# Fitting a nanobody to a NIPSNAP domain

How does a binder grip a surface where greasy side chains lie among exposed backbone groups? The first favor close nonpolar contact, while the second need hydrogen-bond partners to replace any water pushed aside. That is the problem posed by this NIPSNAP domain-containing protein from a marine sediment metagenome.

Target sequence: MVVYMLTVWYPFNKAQEVTNIVSKYTTFPDFITKWRVFGTAAGKKGVKSYNLIYVQDDKTAEATAYIVRLQQEFTDAVDGYTYKVEILLSMSDMQKAQAVKL

Starting nanobody: QVQLVESGGGSVQAGGSLRLSCAASGTLSSFSNVGWFRQAPGKEREGVAALHLLSGKPYYADSVKGRFTVSLDNAKNTVYLQMNSLKPEDTALYYCAAADNLFSSINKTNWYDYWGQGTQVTVSA

Predicted structure:
Amino acid sequence: MVVYMLTVWYPFNKAQEVTNIVSKYTTFPDFITKWRVFGTAAGKKGVKSYNLIYVQDDKTAEATAYIVRLQQEFTDAVDGYTYKVEILLSMSDMQKAQAVKL
Amino acid sequence: QVQLVESGGGSVQAGGSLRLSCAASGTLSSFSNVGWFRQAPGKEREGVAALHLLSGKPYYADSVKGRFTVSLDNAKNTVYLQMNSLKPEDTALYYCAAADNLFSSINKTNWYDYWGQGTQVTVSA
């Protein structure tokens, strides 16, 4: 299982526009197995949201394309919307990396 | 801790109606999504309807669209599922579920964190 951190920022006064886009998506691909969202106020940057996205191991290419494509709808429609995508390593992943010979 | 309790299940003949209720012990406004799911014997649990609480937008599975209506009564802290024109294939154990998730998804049961015990709906031919 692969975990992405999608970090999102948008102005406070754009929250309704973000919600309107979110409400359009009611089904998700099988390779996205879970999506957890947490938000906070980030001062002048507005809303900051942390998105933990759980993906099937062999589907990282598809998941990356899907996540970026979905974020493009927000960046195109919502002024001041920005994001960052990161792959998170589990302790198991870190152990596997230590076993890799260069 | 939030507890969800379904009620309103029972037996009805085809073409009949039932209204299911989902009462929460905590405030439903603490969640972004409430959904109705059902499971027939030998089948996987499937999404029936959901309500995205931030937008007020309901969603329905194609199999129930036009026959079922999900609604919220904030004063009673209760979500309803009005089921009309019931068919034998609607027979199942019906669950309400809640999530603190930005997205509402009727095809992702594991996206919901809190579940009731379920209420049985039986539709006879």

The site runs from a helix (T19 to K24) through a loop (Y25 to I32) into a strand (T33 to V37). The nanobody meets it mainly with CDR3, helped by CDR2. Numbering is sequential along each chain and follows no antibody scheme. Every structure and binding effect here comes from computation, with nothing measured in an experiment.

## 1. What does glutamate do at position 59?

Y59->E gives a poorer predicted binder. In the starting design, this CDR2 tyrosine rests against the target's T26, whereas the mutant cannot be placed on the target with confidence. The cause could be the lost ring, the new negative charge or both. The tyrosine stays.

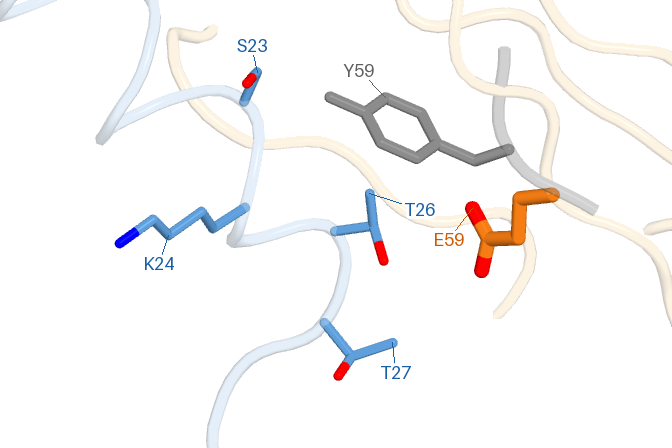
Y59->E near target S23, K24, T26 and T27, with the old side chain in gray, the new one in orange and target residues in blue. Only one of the repeated predictions is pictured each time, with dashes for its possible hydrogen bonds; the text counts only contacts that most of the models share.

## 2. How do phenylalanine at 55 and aspartate at 110 fare together?

S55->F + N110->D is predicted to be deleterious. S55 in CDR2 only grazes the target helix at T19 and S23, while N110 in CDR3 hydrogen-bonds to the backbone of target T33. The mutant has no reliable binding geometry. A ring might crowd the helix, and aspartate lacks asparagine's donor group, but neither substitution is tested alone. Both are dropped.

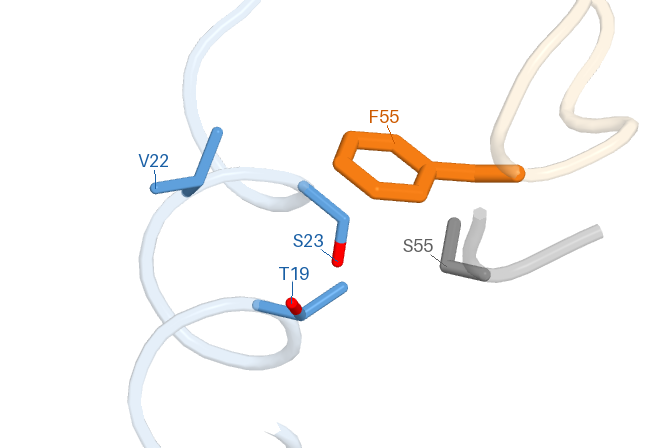
S55->F beside target T19, V22 and S23.

## 3. What does asparagine do at position 59?

Y59->N makes a better predicted binder and becomes the best design so far. Asparagine touches target T26 just as tyrosine does, so the ring is dispensable. The shared contact does not explain the gain, but comparison with glutamate suggests that a compact, neutral side chain suits this spot better than a longer acid.

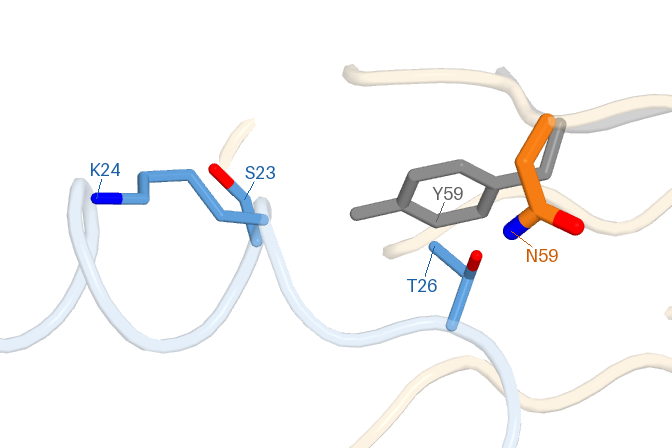
Y59->N near target S23, K24 and T26.

## 4. Can arginine stand in for lysine at 108?

K108->R is predicted to be deleterious. The CDR3 lysine lies against target F28 and hydrogen-bonds to the backbone of P29 and I32. With arginine, the modelled complex becomes uncertain. Both residues are positive, so the loop may prefer lysine's compact tip to a broad, flat guanidinium group. Lysine is retained.

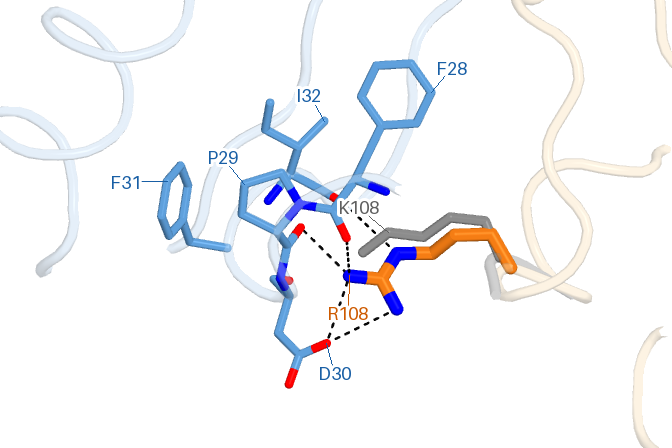
K108->R beside target F28, P29, D30, F31 and I32.

## 5. What happens with methionine at 103 and aspartate at 105?

F103->M + S105->D is predicted to be beneficial, and both CDR3 substitutions carry forward. F103 sits among target V22, Y25, F28 and W35. Methionine gives up Y25 and reaches V37, perhaps because a flexible chain can follow this hydrophobic patch more closely. S105 touches target F28 and hydrogen-bonds to the T26 backbone, whereas aspartate touches T27 and F28 and bonds to the F28 backbone.

Other binder residues adjust. N101 gains contact with target R36 and a bond to the V37 backbone, and K108 now bonds to the F28 backbone. N107 lets go of T27 and F28, and K57 leaves S23. The credit cannot be divided between the two substitutions.

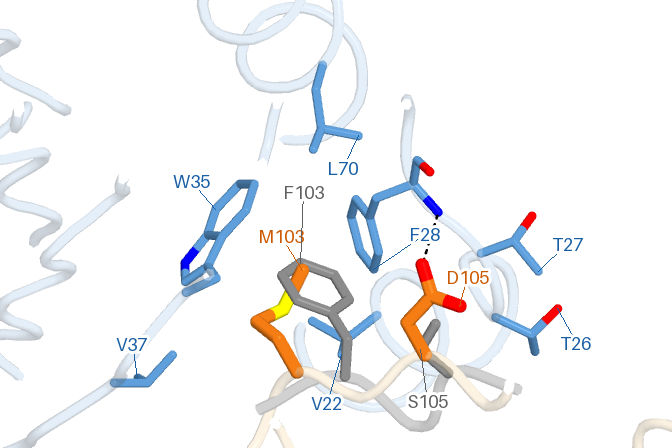
F103->M + S105->D with target V22, T26, T27, F28, W35, V37 and L70.

## 6. How does arginine at 108 behave in this new setting?

K108->R again yields a poorer predicted binder. Arginine keeps lysine's bond to the target F28 backbone, adds bonds to the backbone of P29 and I32, and forms a salt bridge with D30. However, the binder's N110 loses its bond to T33. Accommodating the larger group may disturb its neighbors, and exposed salt bridges often contribute little. Despite the richer set of contacts, the substitution is dropped.

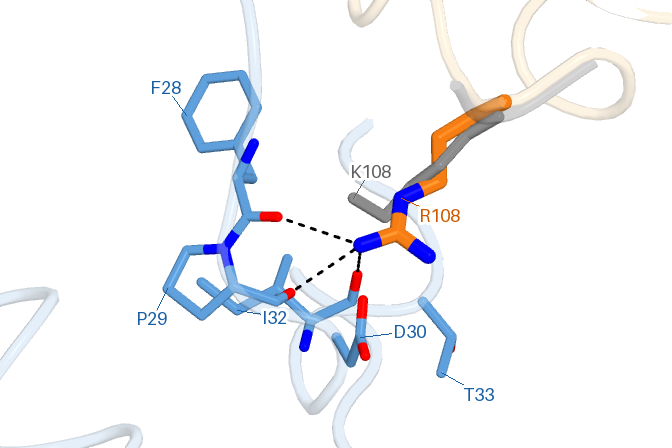
K108->R with target F28, P29, D30, I32 and T33.

## 7. What does an aromatic ring do at position 54?

L54->F is predicted to be neutral. Leucine and phenylalanine both lean on target T19 from CDR2. The ring finds no new partner, which suggests that this edge of the site tolerates extra bulk without rewarding it. Leucine remains.

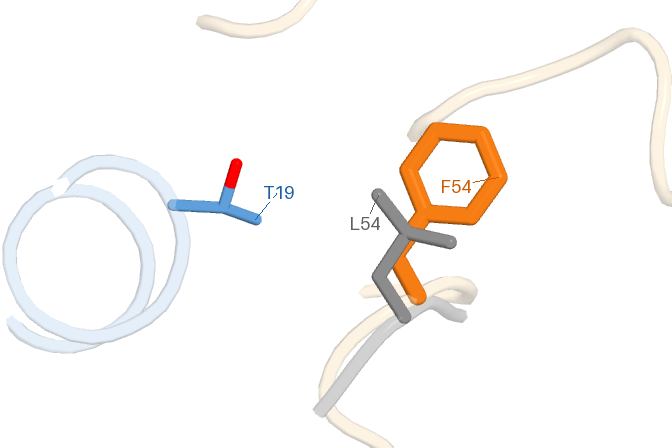
L54->F next to target T19.

## 8. Can leucine take the place of tryptophan at 111?

W111->L produces a far poorer predicted binder. This CDR3 tryptophan spans target F28, I32, T33, K34 and W35, and hydrogen-bonds to the T33 backbone. The leucine mutant has no dependable fit to the target. Leucine is hydrophobic too, but it is smaller and has no side-chain donor, so it probably cannot do the same job. Tryptophan stays.

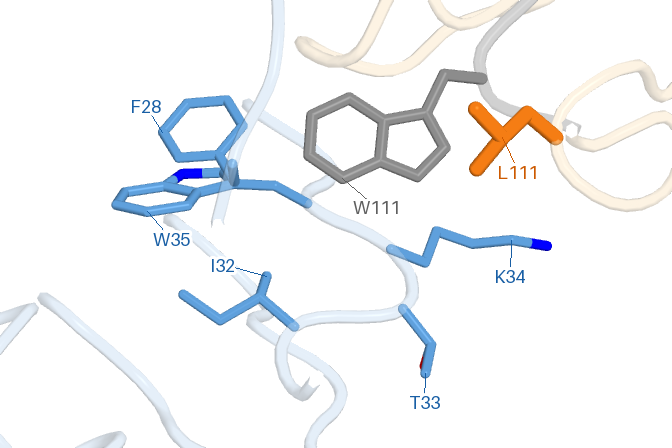
W111->L against target F28, I32, T33, K34 and W35.

## 9. What follows from glutamate at 100 and glutamine at 105?

D100->E + D105->Q is predicted to be strongly deleterious. In CDR3, D100 only brushes target R36, while D105 nestles against T27 and F28 and bonds to the F28 backbone. The mutant's placement is too uncertain to interpret. Both side chains grow longer and position 105 loses its charge, and any of these changes could be responsible. Neither substitution is kept.

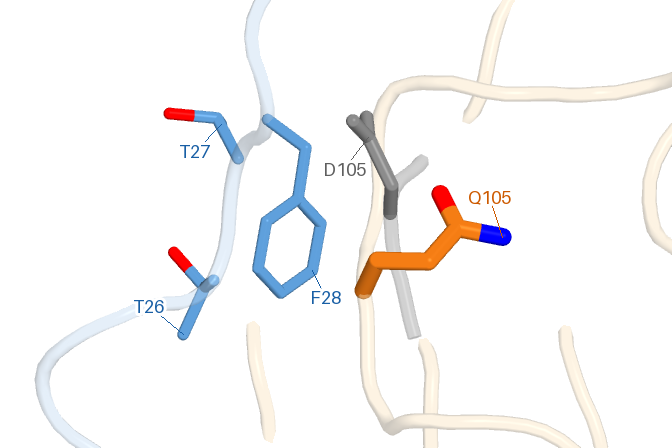
D105->Q near target T26, T27 and F28.

## 10. How does isoleucine fare at position 108?

With K108->I, the nanobody is a much poorer predicted binder. Lysine's hydrogen bond to the target F28 backbone is beyond a hydrocarbon side chain, and no convincing complex emerges. Taken with the arginine results, this suggests that the position needs both a polar tip and a slender shape. Lysine stays.

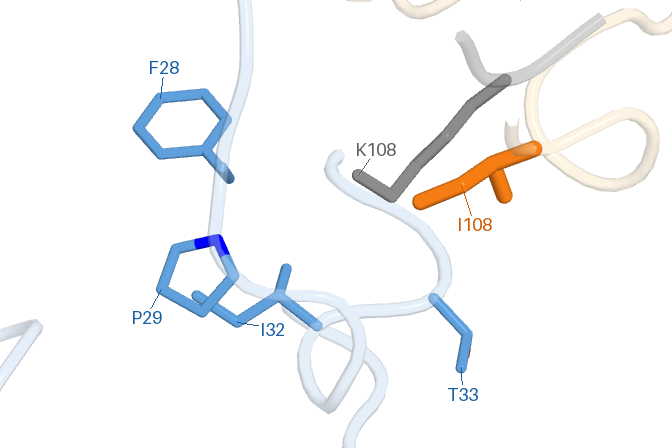
K108->I beside target F28, P29, I32 and T33.

## 11. Does the length of the acid at 105 matter?

D105->E is predicted to be deleterious. Glutamate loses aspartate's contacts with target T27 and F28, including the backbone bond, and merely skims T26. Elsewhere, the binder's K57 replaces H52 against S23. D100 gains a backbone bond to R36 and N101 a main-chain bond with V37, but N101 loses its hold on W35 and R36. Since the charge is unchanged, the extra methylene probably spoils the fit. Aspartate is retained.

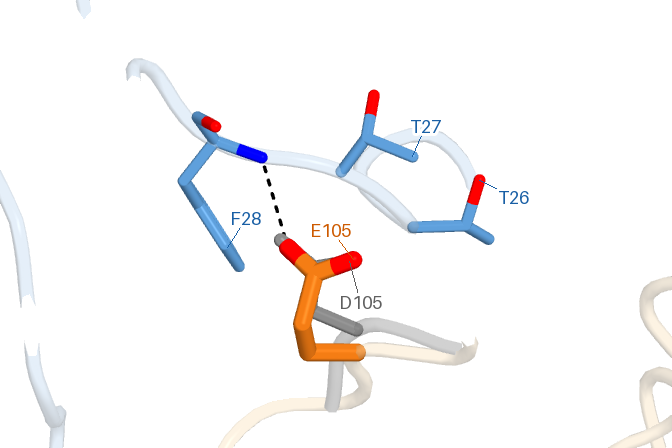
D105->E near target T26, T27 and F28.

## 12. Can histidine take the place of tryptophan at 111?

W111->H is a far poorer predicted binder, with no trustworthy position on the target. Histidine offers an aromatic ring and an NH group, but it is smaller and more polar. Like leucine, it probably cannot cover the surface that tryptophan spans from target F28 to W35. The substitution is discarded.

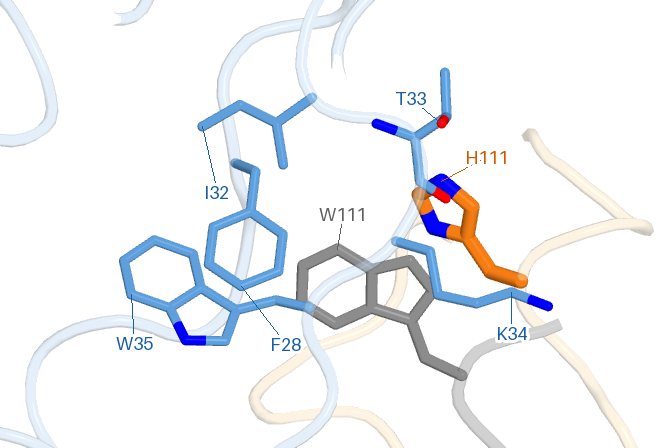
W111->H against target F28, I32, T33, K34 and W35.

## 13. What does arginine do at position 106?

I106->R is predicted to be strongly beneficial, giving a new best design so far. The CDR3 isoleucine makes only glancing contact with target T26. With arginine, the two main chains hydrogen-bond, and the binder's K57 returns to S23.

The starting design has these contacts too, so they do not fully explain the gain. Arginine may help indirectly, by suiting a solvent-exposed position or favoring a loop shape that presents the backbone well.

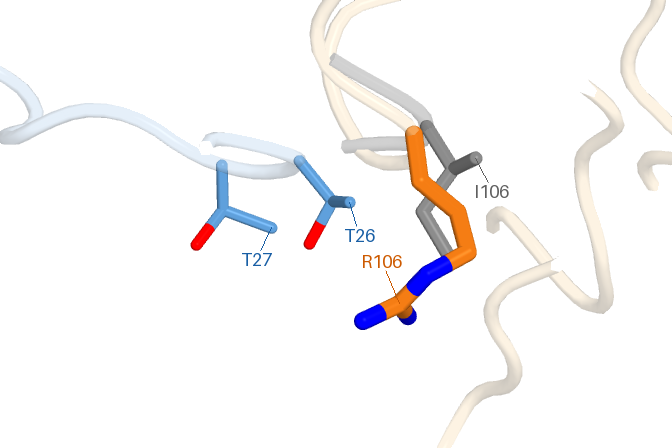
I106->R beside target T26 and T27.

## 14. Can serine stand in for asparagine at 110?

N110->S is predicted to be neutral. Serine preserves the hydrogen bond to the target T33 backbone, and the binder's K108 picks up a bond to the P29 backbone. Either small, uncharged polar residue appears adequate here. Asparagine is kept.

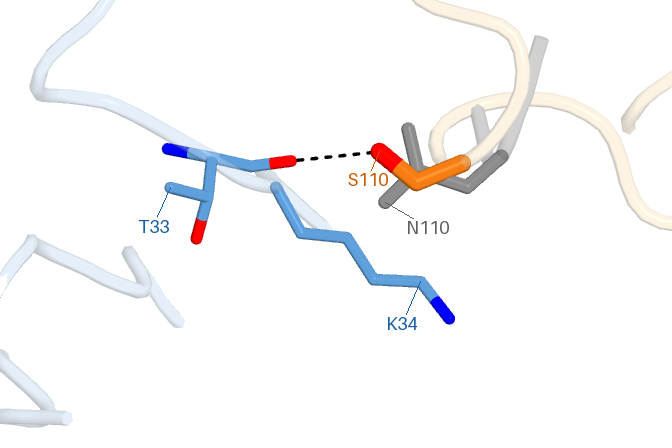
N110->S near target T33 and K34.

## 15. What happens with serine at 101 and asparagine at 106?

N101->S + R106->N makes a much poorer predicted binder. N101 in CDR3 bonds to the backbone of target W35 and V37 and touches R36, but the shorter serine keeps only the V37 bond. N106 retains the main-chain bond with T26, while the binder's K57 loses S23. A looser grip on the strand, the loss of arginine or both could account for the drop. Neither substitution carries forward.

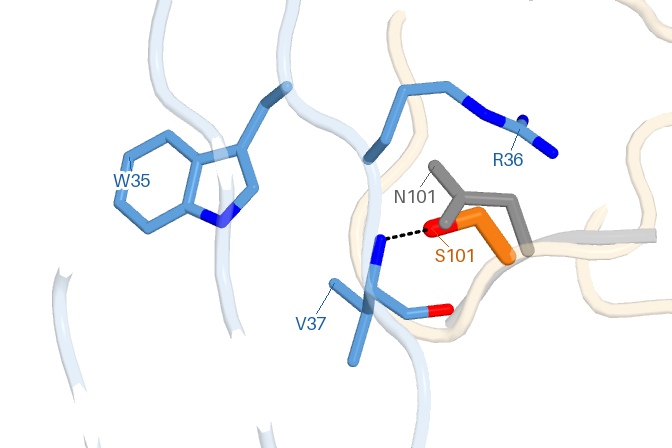
N101->S along target W35, R36 and V37.

## 16. How do arginine at 108 and phenylalanine at 111 combine?

K108->R + W111->F is predicted to be strongly deleterious. The substitutions replace the lysine that bonds to target F28 and the tryptophan that covers the junction of loop and strand, and no credible complex results. Phenylalanine lacks tryptophan's reach and its ring NH. Arginine is already unfavorable alone, though, so phenylalanine's share is unknown. Both are dropped.

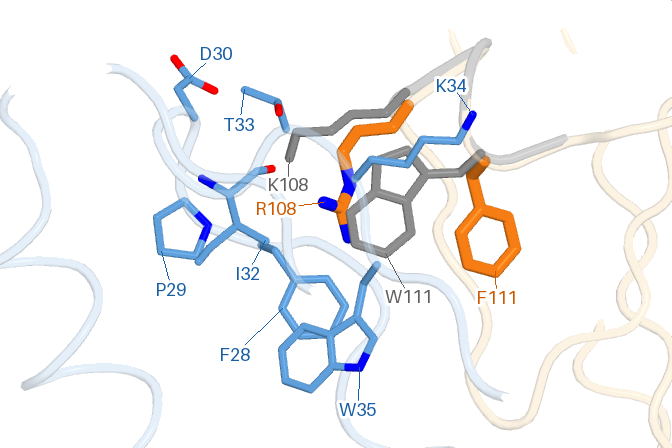
K108->R + W111->F laid onto the earlier design's pose, with target F28, P29, D30, I32, T33, K34 and W35.

## What does this target want from a binder?

The best design overall carries Y59->N + F103->M + S105->D + I106->R. It is a far better predicted binder than the starting nanobody, although its modelled interface is only moderately confident.

Final sequence: QVQLVESGGGSVQAGGSLRLSCAASGTLSSFSNVGWFRQAPGKEREGVAALHLLSGKPNYADSVKGRFTVSLDNAKNTVYLQMNSLKPEDTALYYCAAADNLMSDRNKTNWYDYWGQGTQVTVSA

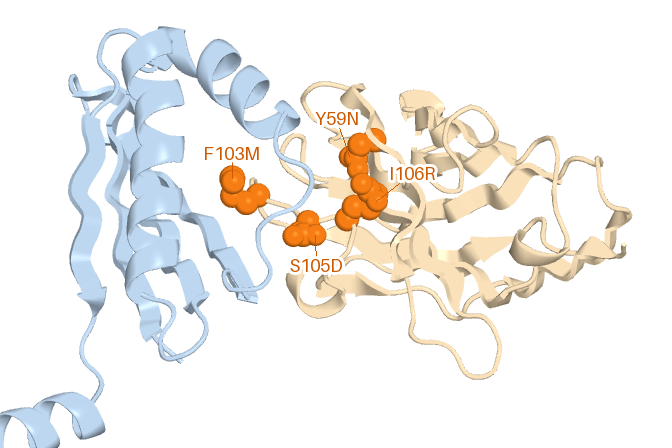
The final complex, with the target in pale blue, the binder in pale orange and side chains that differ from the start as orange spheres.

The predictions favor a CDR3 that combines hydrophobic coverage with hydrogen bonds to the target's backbone. W111 supplies both, while L102 and M103 cover the greasy patch around target V22 and V37. Along the strand, N101 bonds to W35 and V37, asparagine or serine at 110 bonds to T33, and D113, never varied, forms a salt bridge with R36.

Facing the target loop, the favored residues are a short acid at 105, arginine at 106 and lysine at 108. In CDR2, neutral asparagine suits position 59, and position 54 accepts leucine or phenylalanine.

The predictions argue against smaller side chains at 111, glutamate at 59 or 105, and arginine or isoleucine at 108. On this surface they favor a close match of length and shape, and extra contacts alone are no guarantee of a better design.